Nanobody mutations against a HotDog domain from Rhizobium

An arginine stands out on one edge of this binding site, in a strand whose backbone is available for hydrogen bonding. It belongs to the target, a HotDog ACOT-type domain-containing protein from an unclassified Rhizobium, and the binder was a 115-residue nanobody. All structures and outcomes here are a model's predictions, plausible but untested by experiment.

Target sequence: MECSDIPTGATNCLFAEMIFPEQANHYGTLYGAKGLEMMGRAAFVAASRFARQPVVMAATDSVRFRKPVPIGSLLEFTAVVTRCGHASMTVLVEATMENLTSGRRHQAMTGRFEMVAVNEHGRPAPLQNNCHVEILEETHS

Starting nanobody: QVQLQESGGGLVQAGGSLRLSCAVSGISGDSPPTYWYRQAPGKQRELVAIILTDDETEYADSAKGRFTISRDNTKNTVYLQMDNLKPEDTAVYYCNAPYSLRNYWGQGTQVTVSS

Predicted complex (target, then binder):
Amino acid sequence: MECSDIPTGATNCLFAEMIFPEQANHYGTLYGAKGLEMMGRAAFVAASRFARQPVVMAATDSVRFRKPVPIGSLLEFTAVVTRCGHASMTVLVEATMENLTSGRRHQAMTGRFEMVAVNEHGRPAPLQNNCHVEILEETHS
Amino acid sequence: QVQLQESGGGLVQAGGSLRLSCAVSGISGDSPPTYWYRQAPGKQRELVAIILTDDETEYADSAKGRFTISRDNTKNTVYLQMDNLKPEDTAVYYCNAPYSLRNYWGQGTQVTVSS
């Protein structure tokens, strides 16, 4: 692990989840609430890496479900901190569905999440990084 | 493999305009979300603009009102139209796209704004 991870990859989150039957409705597609939960996890990770402080979700401004996601699909989540204030961060999340046999990819859902850095009492605390949203560079291999 | 190639940089006087292009190849299905970043000498790379797969856009405060990100899906190309350029916009501009759990970057294109 390289010591430059924080300035280059800390504001992004990339992960994937396979969709299993217990996450789906009777028509075999992902429950919207489960999709939202996964996007929220992506936002949490991105904000946590950005701030390197405890964070909580304060709000979501928009969540859009573009396509049903069948059981067995792979969802890939991208989360980027796009803006921040005194204690707050806006995280933009997109989930992309990949067909595992063809490799074709389609946008499945998006969301915007307001994340807040907090102290040990759960109250808002100033971002200690002075809102440095400027560099995203991957250094892992 | 996914490749990104920037073009359109150059020297321009303050108040002028440039249009950057990011050609994307090696993708299947919908275009990935695509990001423009820039890096000025001695500074950290900063986000400039985002275009999502559904063409929703977001801009950094420094770019709002002056820059416009767009996409032509028939050419798999993302554009950054930069108007009313200022000397502080001088930087190497990079396009970036996440795809298959990797971040792909172009090699960058230099934009120089003279006063």

Numbering is sequential along each chain and follows no antibody scheme, and mutations always refer to the nanobody. At the start, CDR1 ran alongside that arginine, target R105. CDR2 covered target L92 and E94, with acidic side chains reaching nearby arginines, while CDR3 lay against target L14, F15 and A16. Each candidate was made from, and compared with, the best design up to that point, called the parent sequence.

(1) S28G and D54N together left predicted binding about the same. In CDR1, residue 28 lost its backbone hydrogen bond with target R105, although D30 picked up packing against that arginine. In CDR2, the neutral N54 gave up the salt bridge to target R66 but still rested on target Q107. Neither lost bond appeared essential, and the parent sequence was kept.

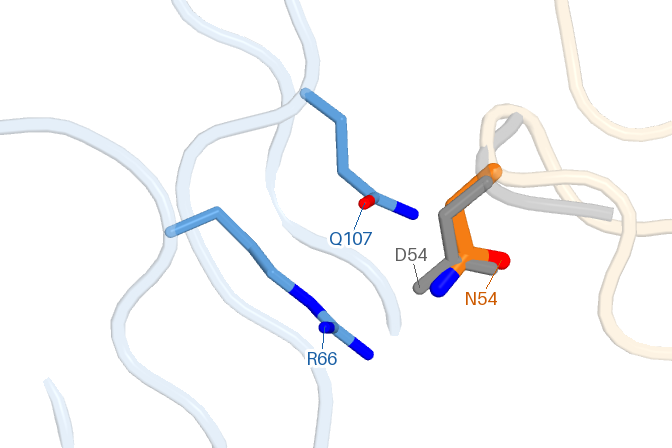
D54N beside target R66 and Q107, with the old side chain in gray, the new one in orange and target residues in blue. Each close-up shows one of several predicted models, with close polar atoms joined by dashes; the text counts only contacts that most of the models share.

(2) With G29V, D30T, L52A and Y99R, the candidate was predicted to bind far worse. The model could not place it reliably, so there were no new contacts to read. In the parent sequence, G29 had grazed target R104 and R105, D30 had bonded to the backbone of target R105 and Q107, L52 had covered target L92, and Y99 had leaned on R105. Shrinking the leucine or bringing a positive charge up to R105 could have been costly, but the causes could not be separated.

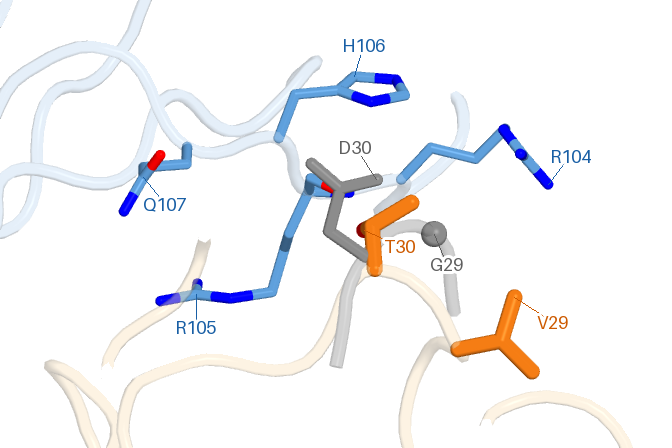
D30T and G29V near target R104, R105, H106 and Q107, with the variant laid onto the earlier design's pose.

(3) D55G made no appreciable difference to the modelled interface. Neither the aspartate nor the glycine at this CDR2 position kept any steady contact with the target, which probably explains the tolerance. The mutation was not carried forward.

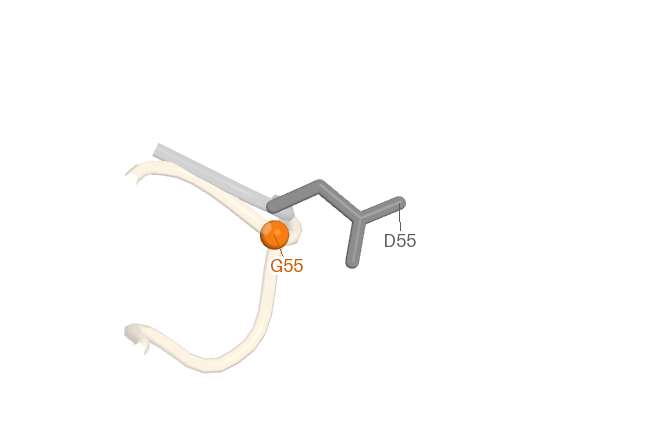
D55G, with no target residue close enough to be drawn.

(4) Y99F, in CDR3, was predicted to bind about as well as the parent sequence. Phenylalanine lay against target R105 as tyrosine had, suggesting that the ring, a natural partner for arginine's flat charged group, mattered more than the hydroxyl. The S28 backbone bond to R105 and the packing of D54 on target R66 disappeared without evident cost. Tyrosine stayed.

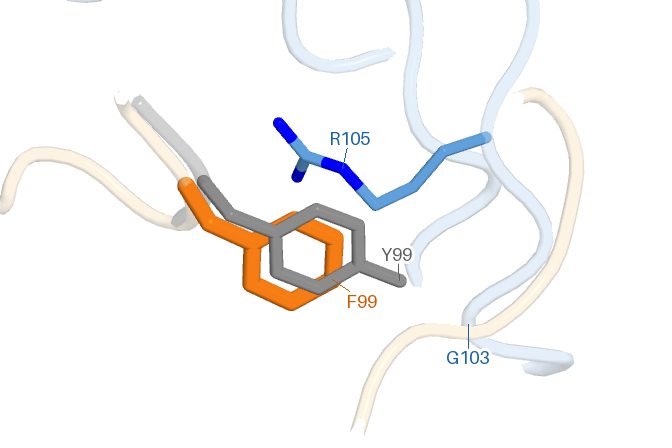
Y99F next to target G103 and R105.

(5) On introducing P33Y, the modelled interface deteriorated. This CDR1 residue sat against target E94 before and after, so the large ring found no new partner, while D54 stopped packing on target R66. That loss had been harmless in candidate 4, making crowding by the tyrosine a more plausible explanation.

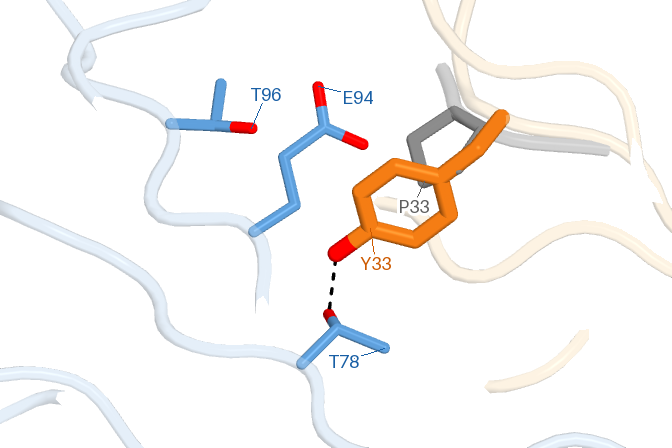
P33Y among target T78, E94 and T96.

(6) The combination of I50A, L52K, Y99S and R102A was predicted to bind far worse, and no dependable binding arrangement emerged. I50 and L52 had formed a hydrophobic cover over target L92, with I50 also reaching target T82. Alanine would leave a gap there, and lysine would bring a charge. Serine also removed the ring from target R105, whereas R102 had only brushed target L14 and E76. Lost packing was a likely cause, though no single mutation could be blamed.

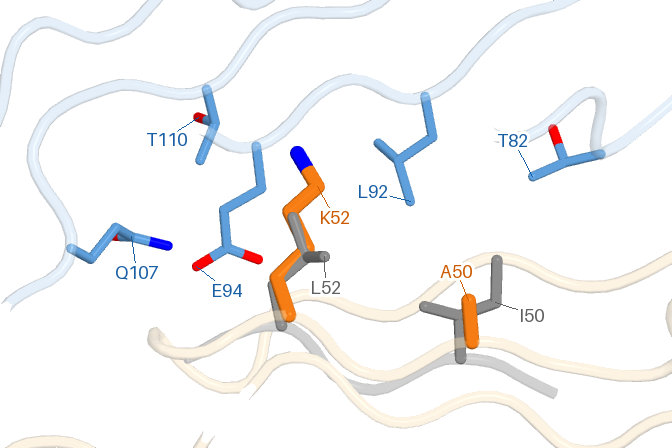
L52K and I50A with target T82, L92, E94, Q107 and T110.

(7) R102N alone had essentially no effect on predicted binding. The CDR3 arginine had only skimmed target L14 and E76, and asparagine skimmed just L14. This position seemed peripheral, with little need for its charge. The parent sequence remained unchanged.

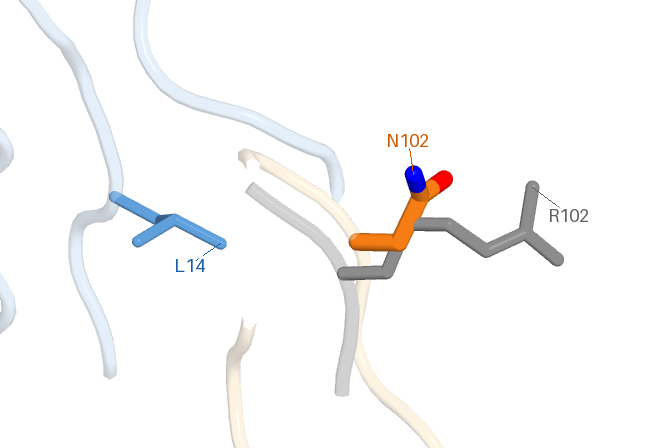
R102N beside target L14.

(8) Y35L, L52F, D54E and Y99S made the modelled interface deteriorate sharply. The nanobody shifted on the target. L35 still met target V80 and F52 spread across target L92 and E94, but E54 touched target Q107 without bridging to R66, and S99 lost hold of target R105. Elsewhere, I50 left target T82, E58 lost its salt bridge to target R112, and L101 left target A16. Such scattered losses suggested a poorer overall fit.

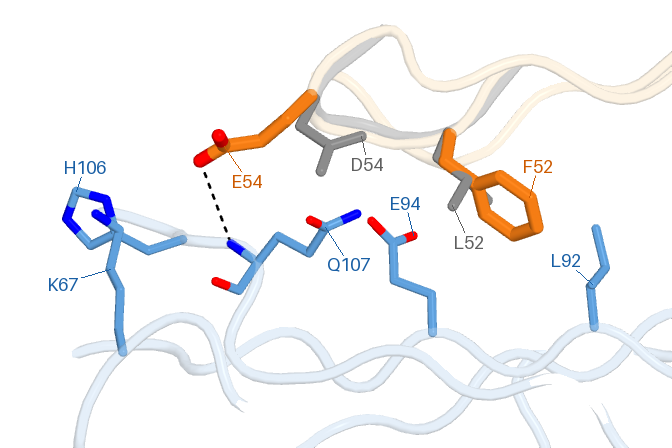
D54E and L52F with target K67, L92, E94, H106 and Q107, the old binder laid onto the new pose.

(9) The pair D30T and S100R was predicted to bind better. T30 hydrogen-bonded to the backbone of target R105 but gave up the aspartate's contacts with target H106 and Q107. In CDR3, R100 retained the backbone bond to target E76 while bringing its charge close to R105, ordinarily an unfavorable arrangement. The S28 backbone bond and the packing of D54 on target R66 also went. These contacts did not explain the gain. Both mutations entered the new parent sequence.

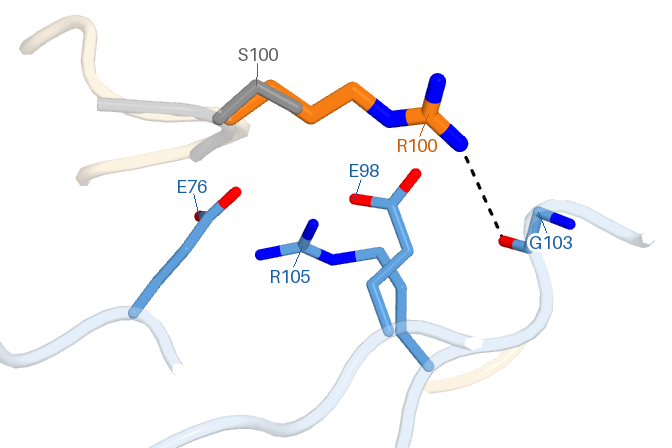
S100R near target E76, E98, G103 and R105.

(10) With P33S, T53I, D54N and R102Q, the modelled interface improved. S33 offered target E94 a hydrogen bond, which proline could not. I53 lost the threonine's side-chain bond to E94 but kept the backbone one, and packed against target T96. N54 exchanged the salt bridge with target R66 for a hydrogen bond to target Q107. Q102 remained marginal beside target L14, and framework Q44 lost a bond to the backbone of target V133. Serine may have taken over the polar role at E94 while isoleucine added packing, although neither was tested alone. All four were carried forward.

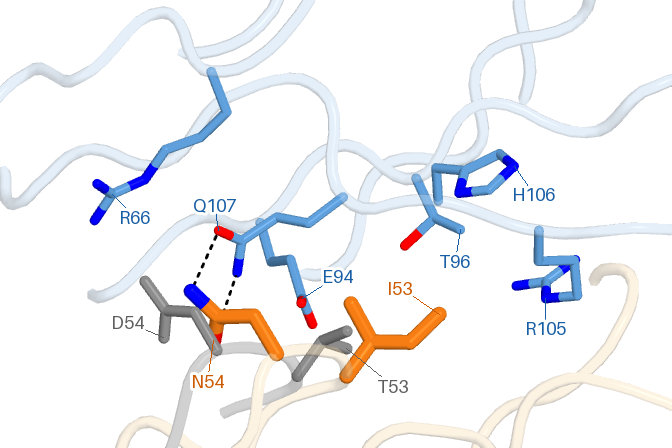
T53I and D54N with target R66, E94, T96, R105, H106 and Q107.

(11) S33W with P98R was predicted to bind far worse. Tryptophan spread over target T78, L92, V93 and E94, at the expense of the serine's hydrogen bond. In CDR3, R98 bonded to target N12 and still touched L14, but lost the proline's packing on target T78. Y99 also came away from target R105, and Q44 from target I135. Touching more residues did not help. As in candidate 5, bulk at position 33 may have been at fault, though P98R could have contributed.

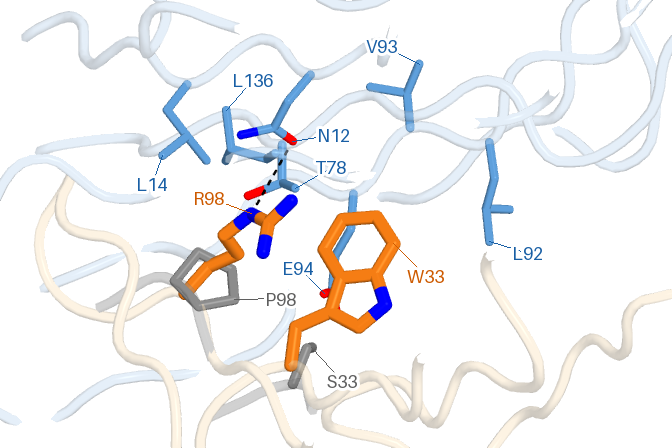
S33W and P98R with target N12, L14, T78, L92, V93, E94 and L136.

(12) The single mutation T30N improved the modelled interface. Like threonine, asparagine hydrogen-bonded to the backbone of target R105 and packed against that residue, while Q44 lost its packing on target I135. The amide may have reached the backbone with better geometry, but the contacts themselves showed no reason for the gain. This candidate became the parent sequence.

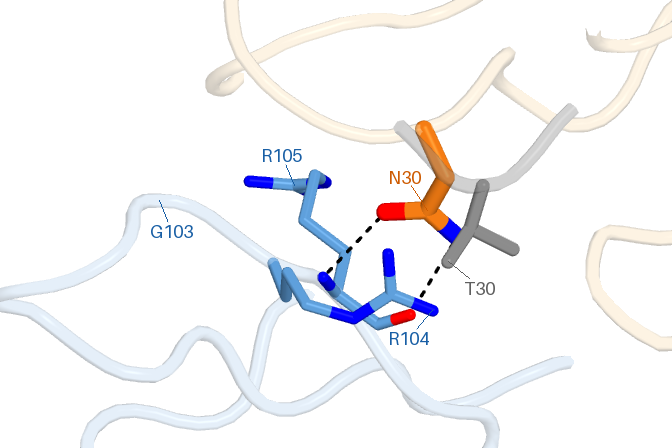
T30N beside target G103, R104 and R105.

(13) After G29D, Y35S, E56Q and E58L, predicted binding was far worse. The nanobody moved, and the salt bridges from E56 to target R66 and from E58 to target R112 were both gone. S35 no longer reached target V80, and L58 settled on target L92 while L52 left it. New packing of D29 on target R105 and of the nanobody's W105 on target I6 did not compensate. Losing charge pairing and aromatic packing together was a reasonable explanation.

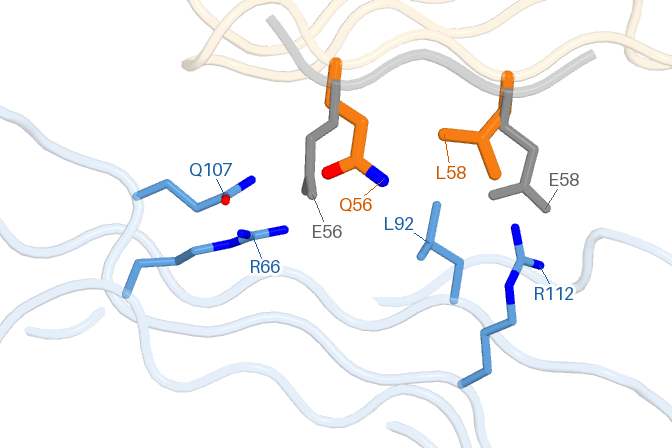
E58L and E56Q with target R66, L92, Q107 and R112.

(14) I53V and P98S gave a candidate predicted to bind worse. The shorter valine kept the backbone bond to target E94 and the contact with Q107, but no longer reached target R105. S98 held target L14 and lost T78. As the nanobody shifted, Q44 met target H132 and N30 detached from R105. Small losses of nonpolar surface in two loops may have been enough to loosen the fit.

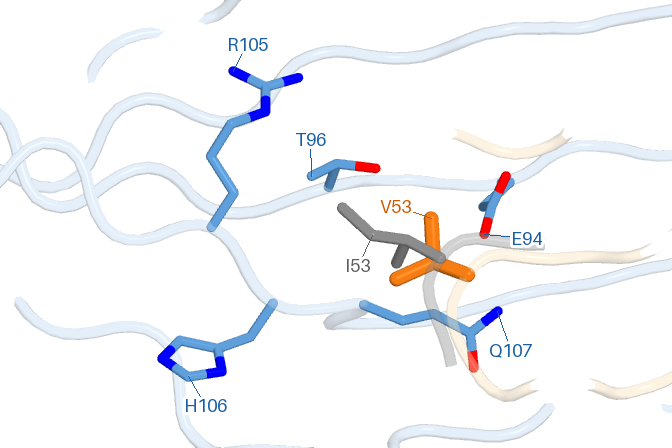
I53V with target E94, T96, R105, H106 and Q107.

(15) Under S28A and L52I, the modelled interface deteriorated greatly. Residue 28 only grazed target G103 in either form. I52 stayed on target E94 but lost the leucine's contact with L92. Isoleucine branches closer to the backbone, so equal size need not mean equal fit. That made L52I the likelier cause, although it was not isolated.

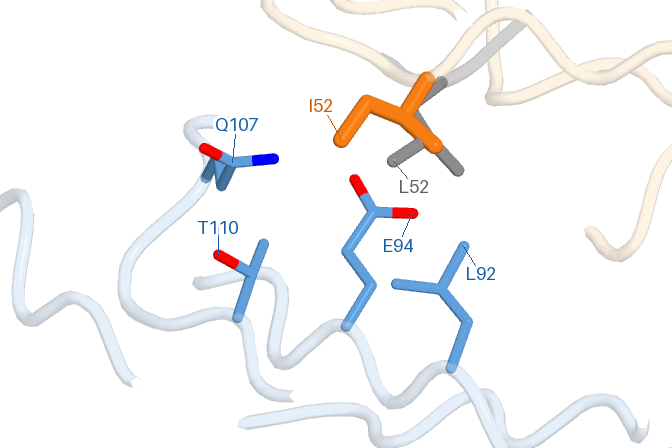
L52I with target L92, E94, Q107 and T110.

(16) N30D, I53T, R100S and Q102R, all returns to starting residues, were predicted to bind far worse. In a shifted arrangement, D30 regained its bonds along target R105 to Q107, S28 bonded to R105 again, and S100 and L101 made backbone bonds to target E76. T53 still bonded to target E94 but did not pack on R105, and R102 stayed marginal. Lost were a salt bridge that R100 had formed with target E98 in the parent sequence, the N54 bond to Q107 and the packing of L52 on E94. The restored hydrogen bonds apparently could not offset these losses.

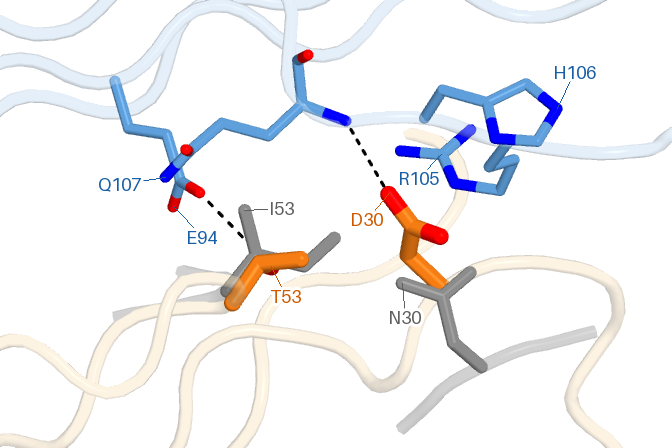
N30D and I53T with target E94, R105, H106 and Q107, the old binder laid onto the new pose.

(17) When N54V was combined with L101N, the modelled interface became far worse. Valine packed on target R66 and Q107 but could not hydrogen-bond to the latter. N101 made bonds to target F15 and E76, yet covered less of the patch that leucine had occupied, losing target A16. The nanobody shifted, bringing Q44 to target H132 and breaking the packing of N30 on target R105, that of L52 on L92, and the I53 backbone bond to E94. Each position had probably received the wrong polarity for its surroundings.

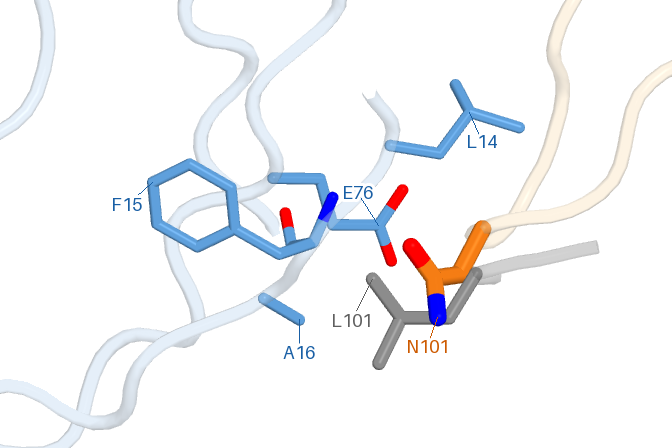
L101N with target L14, F15, A16 and E76.

(18) E56D left predicted binding roughly unchanged. The shorter aspartate still formed the salt bridge with target R66, suggesting that side-chain length was not critical at this CDR2 position. The parent sequence was retained.

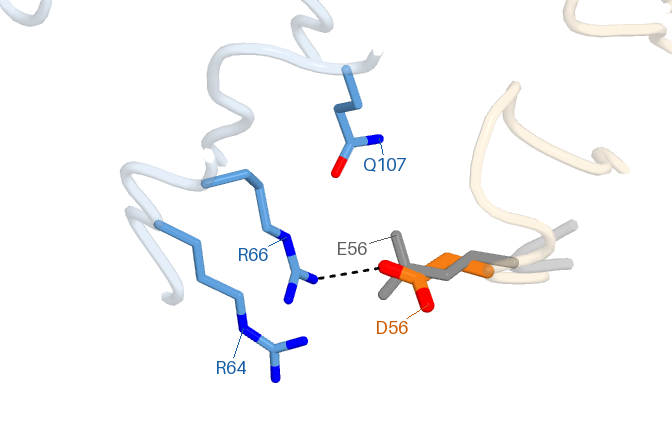
E56D near target R64, R66 and Q107.

The best design overall was candidate 12, carrying D30N, P33S, T53I, D54N, S100R and R102Q relative to the start. It was predicted to bind far better than the starting nanobody, with a confidently modelled interface.

Final nanobody: QVQLQESGGGLVQAGGSLRLSCAVSGISGNSPSTYWYRQAPGKQRELVAIILINDETEYADSAKGRFTISRDNTKNTVYLQMDNLKPEDTAVYYCNAPYRLQNYWGQGTQVTVSS

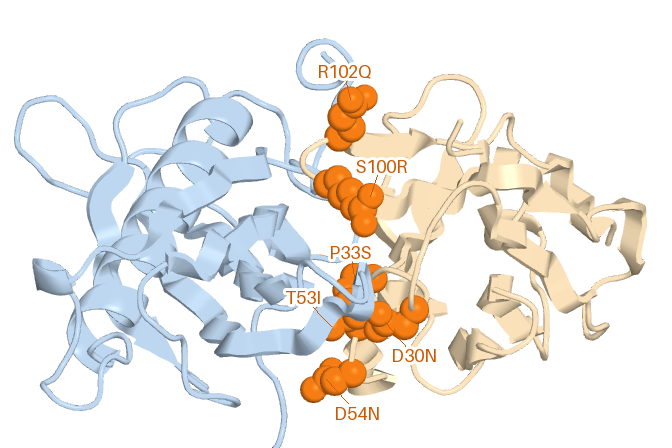
The final complex, with the target in pale blue, the binder in pale orange and side chains that differ from the start as orange spheres.

The predictions favored a closely fitted hydrophobic core: I50 and L52 over target L92, Y35 on target V80, P98 on target L14 and T78, and L101 across target L14 to A16. Every candidate that replaced L52 fared far worse in the model, though always alongside other mutations. Around target R105, the favored residues were asparagine at 30, isoleucine at 53 and an aromatic ring at 99. Target E94 suited a small hydrogen-bond donor at 33, and target Q107 an amide at 54. The best model also paired an acid at 56 with target R66, E58 with target R112, D61 with target R83 and R100 with target E98, while positions 55 and 102 seemed permissive.

The predictions argued against large aromatics at 33, reshaping L52, trimming the nonpolar side chains at 53 and 98, placing a polar residue at 101 and removing the acids at 56 and 58. Of these warnings, only the one at position 33 had support from a single mutation. The rest were inferred from combinations.